User: A phenylalanine is the only aromatic residue in this site on the nucleoside diphosphate kinase regulator from Pyxidicoccus. How does a 63-residue minibinder meet it?

Target: MHTPHTVAVTEFDLERLQRVLDLHGDTSHPESVEALEWKLSKALVTHPEAAPASLVTMNSTVLFEDEGKGEFQQVTLSYPKDAQGAPGRVSVLAPVGVALLGLSAGQRVELEVPGGRKRRLRVVAVPYQPEAAGHFHL

Starting binder: NLPPGIVSRKEVVRIAVETGMATLPLSEEQRARRREILARALALKDGDVDIDAVYAELRRVAQ

Folding the sequences together gives this model.
Amino acid sequence: MHTPHTVAVTEFDLERLQRVLDLHGDTSHPESVEALEWKLSKALVTHPEAAPASLVTMNSTVLFEDEGKGEFQQVTLSYPKDAQGAPGRVSVLAPVGVALLGLSAGQRVELEVPGGRKRRLRVVAVPYQPEAAGHFHL
Amino acid sequence: NLPPGIVSRKEVVRIAVETGMATLPLSEEQRARRREILARALALKDGDVDIDAVYAELRRVAQ
């Protein structure tokens, strides 16, 4: 999948995401692991204190549009252990989670689903970003 | 009314306005204009809310 926009990740999130990749490299969802590895390899790395408030970071709440369906959803982007059984949370290893990480408000990403269909997602807002709220240890 | 996880169009407008209130350096005049945009959207049926038009208005207010 093409991601024409520059993406960013905080150095704090990068460290924890690398541990996630180390732990989950053998999972039944290798496509998401590969997509996350690729995204992190291309991302601009920033300090948590310098993250723009519109950036989707780990533990951010993200409002996005599924443009093909005209539907809007709000999720909290979570580490895998925190997303299990938690309504409103999406794992960073889920396809939507991998796609949203590192985008900013206004940016789009395409996902391809089985059957050749594409989903286009647009980040509408980041109503809660831990860094903007001063919550640097989440 | 909506499936779990789906946000109504009115709620999208509320979130966009409130996020801007929390994150942008807005004057009191700009804040008032944003509240008016929200009030107009809330007065419509949800299906009549035009999200793209709302965003265009919000961008103009921020200038």

Reply: Binder residues V7, V12 and I51 surround that residue, target F72, and V7 also hydrogen-bonds to it, backbone to backbone. Binder helix 1 covers target L63 and P127, while helix 3 reaches target R122. All structures and binding effects here are computed predictions, not laboratory measurements.

User: With that design as the baseline, what does R9→Y in helix 1 do?

Reply: The design becomes far less likely to bind, by the model. R9 lies against target F72 and hydrogen-bonds to the backbone of target G70. The tyrosine variant has no reliable placement, so poor accommodation of its rigid ring is only an inference. R9 stays.

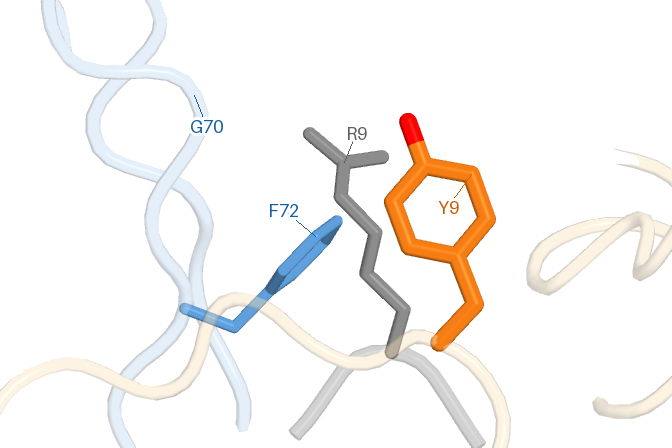
R9→Y beside target G70 and F72, with the old side chain gray, the new one orange and target residues blue. These views use one predicted model apiece and draw its polar contacts as dashes; only those that persist from model to model count as bonds in the text.

User: What about I6→L/L42→E?

Reply: Binding is predicted to be more likely, and this becomes the baseline. Loop residue 6 rests on target E71 and Q73 either way, while position 42 in helix 2 makes no lasting contact. Binder Y55 gains a hydrogen bond to the backbone of target G106, and R9 loses its bond to target G70, which therefore seems dispensable.

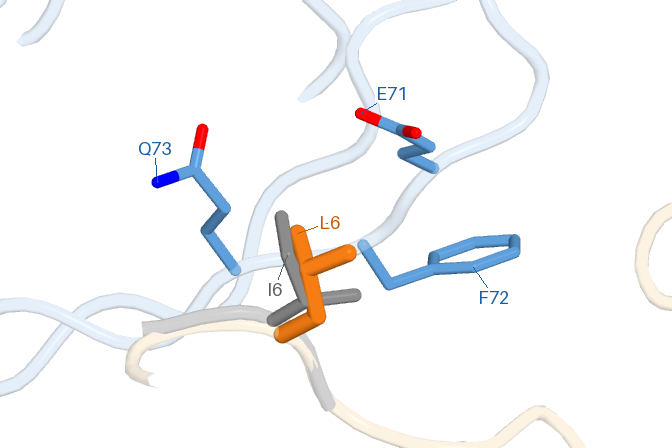
I6→L beside target E71, F72 and Q73.

User: And L6→I alone?

Reply: The model makes it less likely to bind, so L6 stays. Both isomers touch target E71 and Q73. This trial isolates a preference for leucine in this background, though the contacts don't explain it.

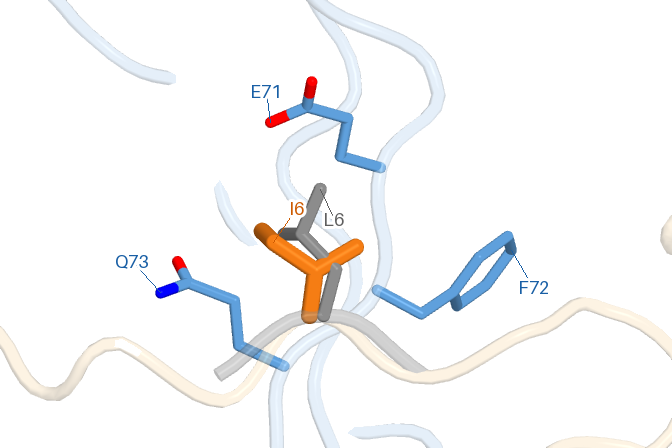
L6→I beside target E71, F72 and Q73.

User: How does G5→F fare in the same loop?

Reply: It lowers the predicted chance of binding and is dropped. Glycine only grazes target F72, Q73 and Q74. Phenylalanine adds a backbone hydrogen bond with Q74, but binder Y55 loses its bond to target G106. The loop may benefit from glycine's flexibility.

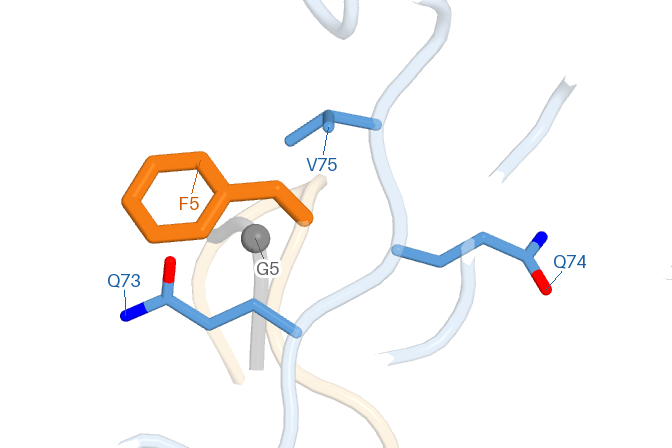
G5→F beside target Q73, Q74 and V75.

User: What happens with L6→E/V7→S/I15→Y/Y55→L?

Reply: Binding is far less likely, by the model, and the baseline holds. No dependable arrangement emerges. Polar side chains replace two hydrophobic ones along the target's F72 strand, a large ring enters helix 1, and helix 3 loses the tyrosine that bonds to target G106. Any of these could contribute.

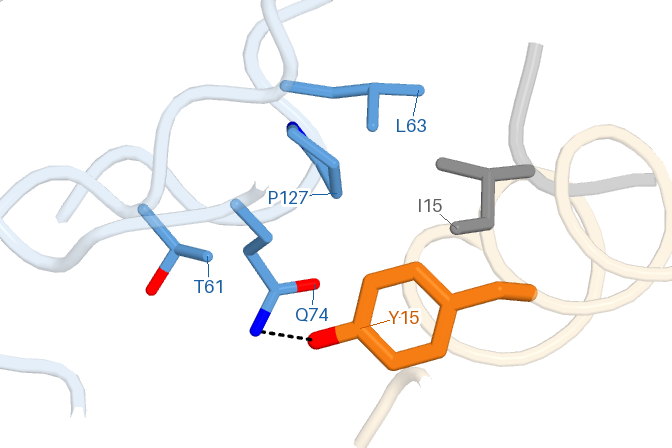
I15→Y beside target T61, L63, Q74 and P127.

User: And I15→Y by itself?

Reply: This too is far less likely to bind in the prediction, so I15 stays. Isoleucine sits against target L63 and P127, whereas the tyrosine variant cannot be placed with confidence. This replacement alone is enough to unsettle the interface, plausibly because the ring is too large.

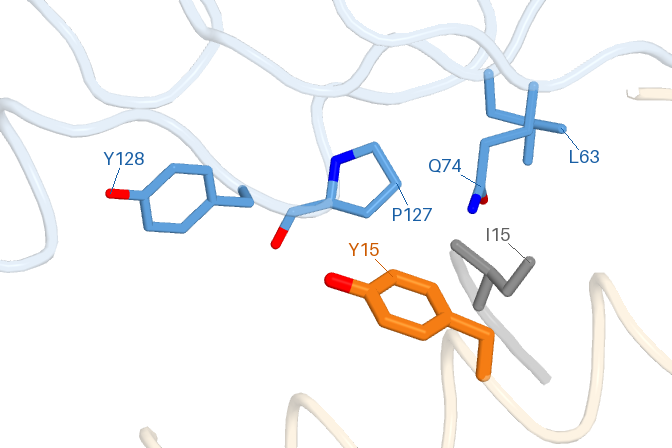
I15→Y beside target L63, Q74, P127 and Y128.

User: What does A16→M do, one position along?

Reply: It raises the modelled likelihood of binding and joins the baseline. Alanine scarcely reaches target A125, while methionine lies against target V124. Its longer, flexible side chain probably bridges a gap between helix 1 and that strand.

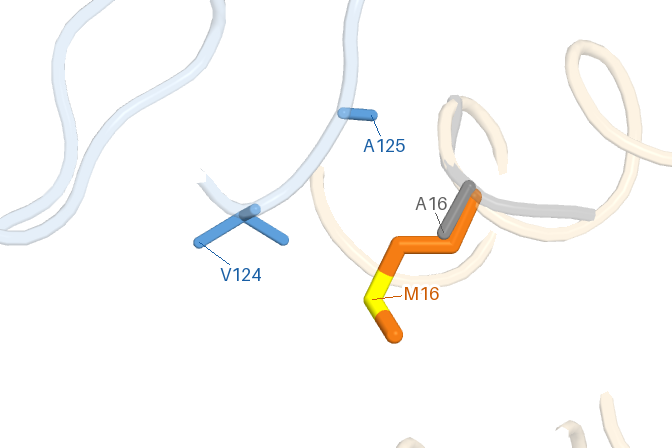
A16→M beside target V124 and A125.

User: And R33→K in helix 2?

Reply: Predicted binding is about unchanged, so R33 remains. Both residues are positively charged, and neither has a steady partner on the target.

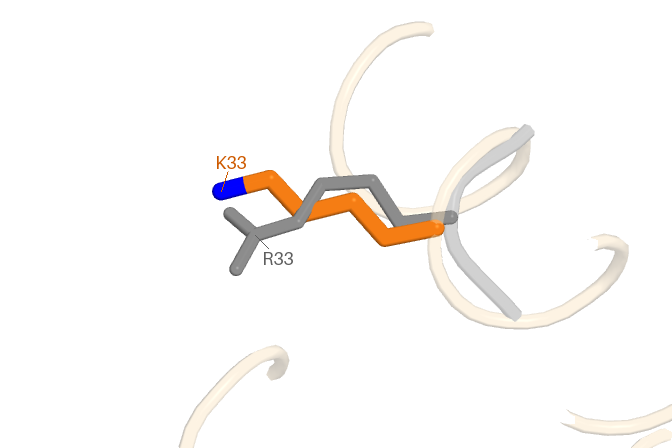
R33→K, with no target residue close enough to draw.

User: What comes of L6→I/R34→F/K45→D/Y55→E?

Reply: The design is more likely to bind, by the model, and all four replacements enter the baseline. Position 55 exchanges its hydrogen bond to target G106 for a salt bridge with target R122, which binder D52 also pairs with. I6 keeps leucine's partners, V7 regains contact with target Q74, and positions 34 and 45 make no steady contact. A second acid beside the arginine is a plausible cause, but this trial doesn't isolate it.

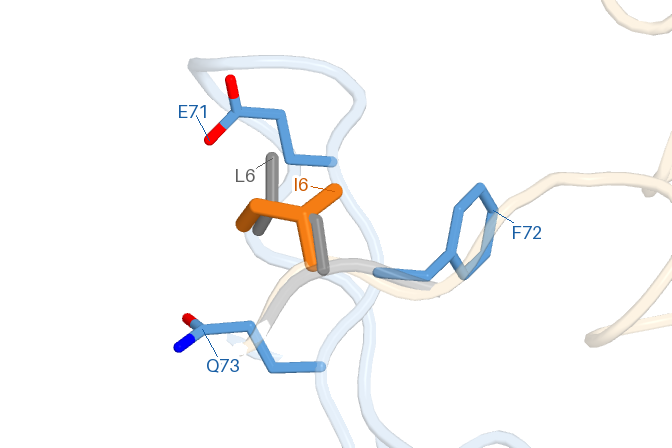
L6→I beside target E71, F72 and Q73.

User: How about R9→L/I15→V/T23→L/E55→R?

Reply: Binding becomes less likely in the model, and none is kept. L9 leans on target F72, V15 keeps target L63 and P127, and L23 keeps target A53. However, R55 replaces the salt bridge with a like charge near target R122, where binder R59 now also sits. V7 loses much of its packing, though G5 gains a backbone bond with target Q74. Charge repulsion and looser packing are both suspects.

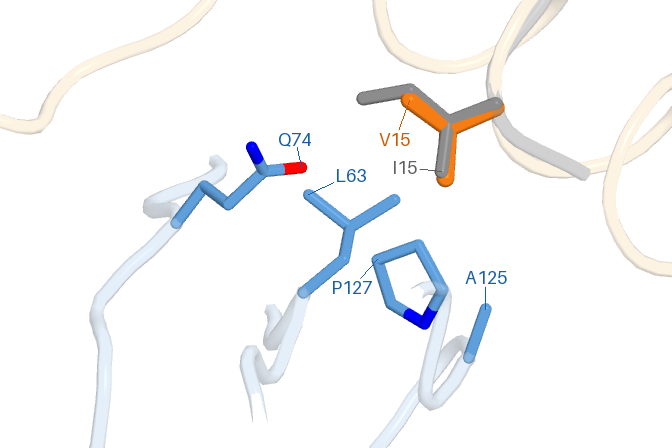
I15→V beside target L63, Q74, A125 and P127.

User: And I6→M/T23→S/D52→E/E55→Q?

Reply: That combination is predicted to be less likely to bind, leaving the baseline in place. M6 preserves the loop's contacts, but the smaller S23 only brushes target A53. Both salt bridges to target R122 disappear: E52 has no steady contact, and neutral Q55 offers a hydrogen bond instead. Lost charge pairing may account for part of the decline.

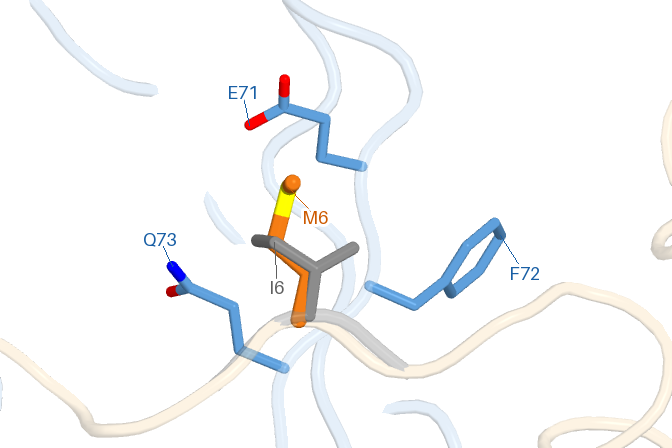
I6→M beside target E71, F72 and Q73.

User: What does M16→K do?

Reply: The model finds binding about as likely as before, so M16 stays. Lysine still lies against target V124 and adds a hydrogen bond to its backbone. Its long hydrocarbon stem may stand in for methionine, suggesting that reach is what matters here.

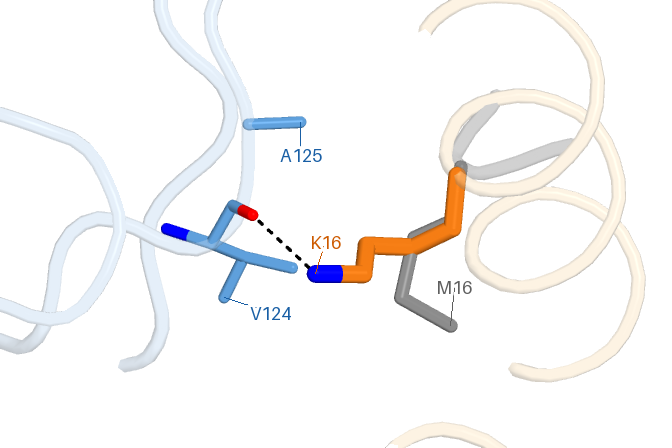
M16→K beside target V124 and A125.

User: And V12→I in helix 1?

Reply: It leaves the design far less likely to bind, by the model, and is discarded. Valine touches target L63 and F72, isoleucine only F72. Binder I6 loses target E71 and Q73, and V7 loses target L63, although T19 gains target A125. One extra carbon at this central position may be enough to shift the neighbouring loop.

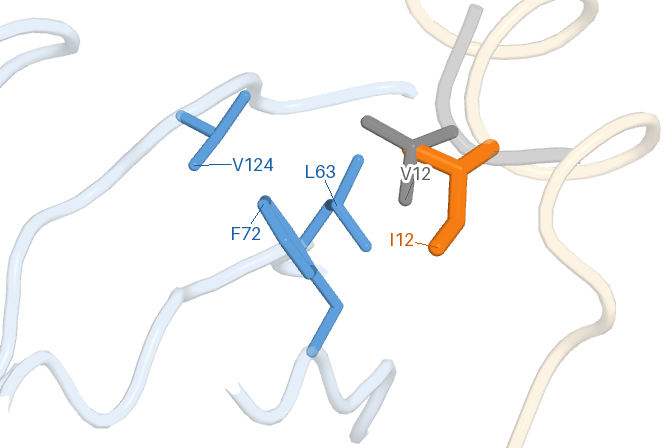
V12→I beside target L63, F72 and V124.

User: What about I6→L/D52→E?

Reply: The predicted chance of binding holds about level, and the baseline stands. L6 keeps target E71 and Q73, while E52 loses aspartate's salt bridge with target R122 despite having the same charge. Leucine's earlier advantage might offset that loss, or the bridge may matter little while E55 is present.

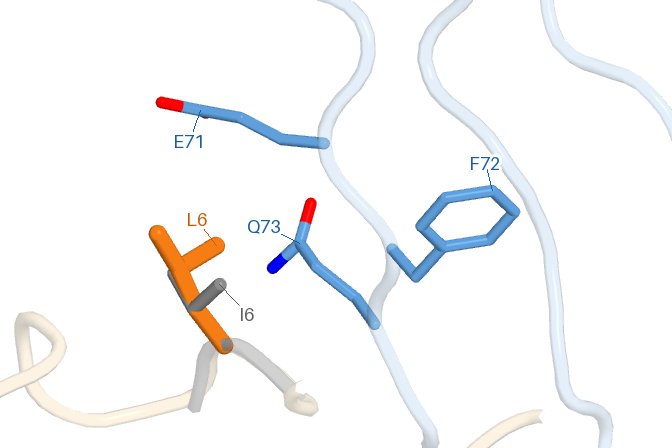
I6→L beside target E71, F72 and Q73.

User: How does I15→F/M16→N turn out?

Reply: Far less likely to bind, the model says, so neither is adopted. The old pair covers target L63, P127 and V124, and the new pair yields no trustworthy placement. The ring at 15 echoes the tyrosine result, though the shorter, polar asparagine may also contribute.

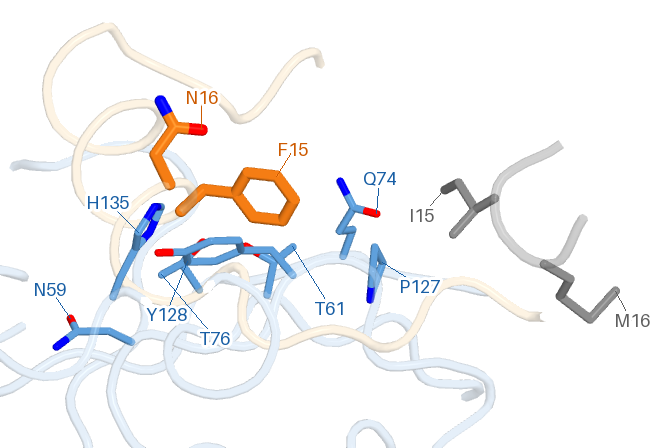
I15→F/M16→N laid onto the earlier design's pose, near target N59, T61, Q74, T76, P127, Y128 and H135.

User: And R9→V/I15→M?

Reply: Modelled binding is less likely, and the baseline is retained. R9 only skims target G70 and F72, and valine makes no steady contact. M15 keeps target L63 and P127 and adds Q74. Binder G5 gains a backbone bond with that same Q74, and T19 meets target A125. These added contacts don't explain the decline.

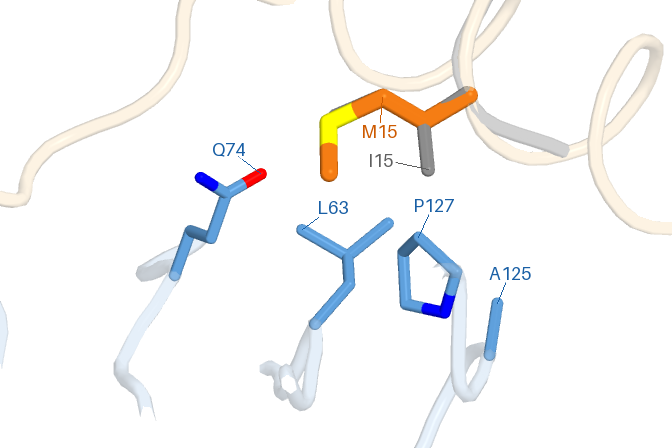
I15→M beside target L63, Q74, A125 and P127.

User: Which design is best overall, and what does this target want?

Reply: The best carries A16→M/R34→F/L42→E/K45→D/Y55→E and is far more likely to bind than the start, by the model.

Final binder: NLPPGIVSRKEVVRIMVETGMATLPLSEEQRARFREILARAEALDDGDVDIDAVEAELRRVAQ

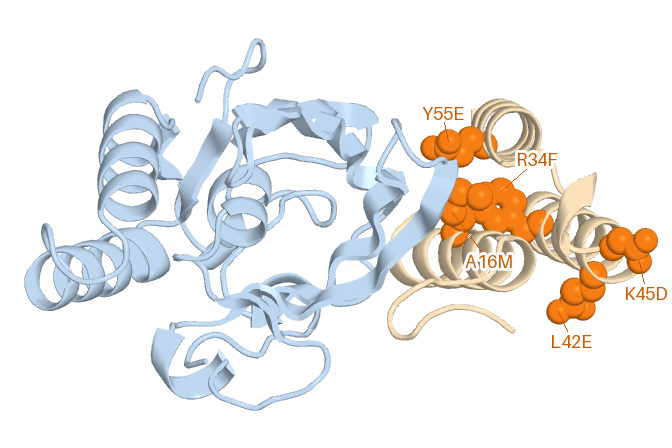
The final complex, with the target pale blue, the binder pale orange and side chains that differ from the start as orange spheres.

The predictions favor compact hydrophobic side chains over target L63, F72 and P127: binder V7 with its backbone hydrogen bond, V12 and I15, supported by I51. Isoleucine or leucine at 6 covers target E71 and Q73, while binder T19 and T23 rest on target P127 and A53. Position 16 suits a long side chain, methionine or lysine, that reaches target V124. The best design faces target R122 with two acids, D52 and E55, though their separate contributions are unresolved.

The predictions argue against tyrosine at binder position 9, phenylalanine at 5, enlarging V12 to isoleucine and aromatic rings at 15. More tentatively, they also disfavor a positive charge beside target R122.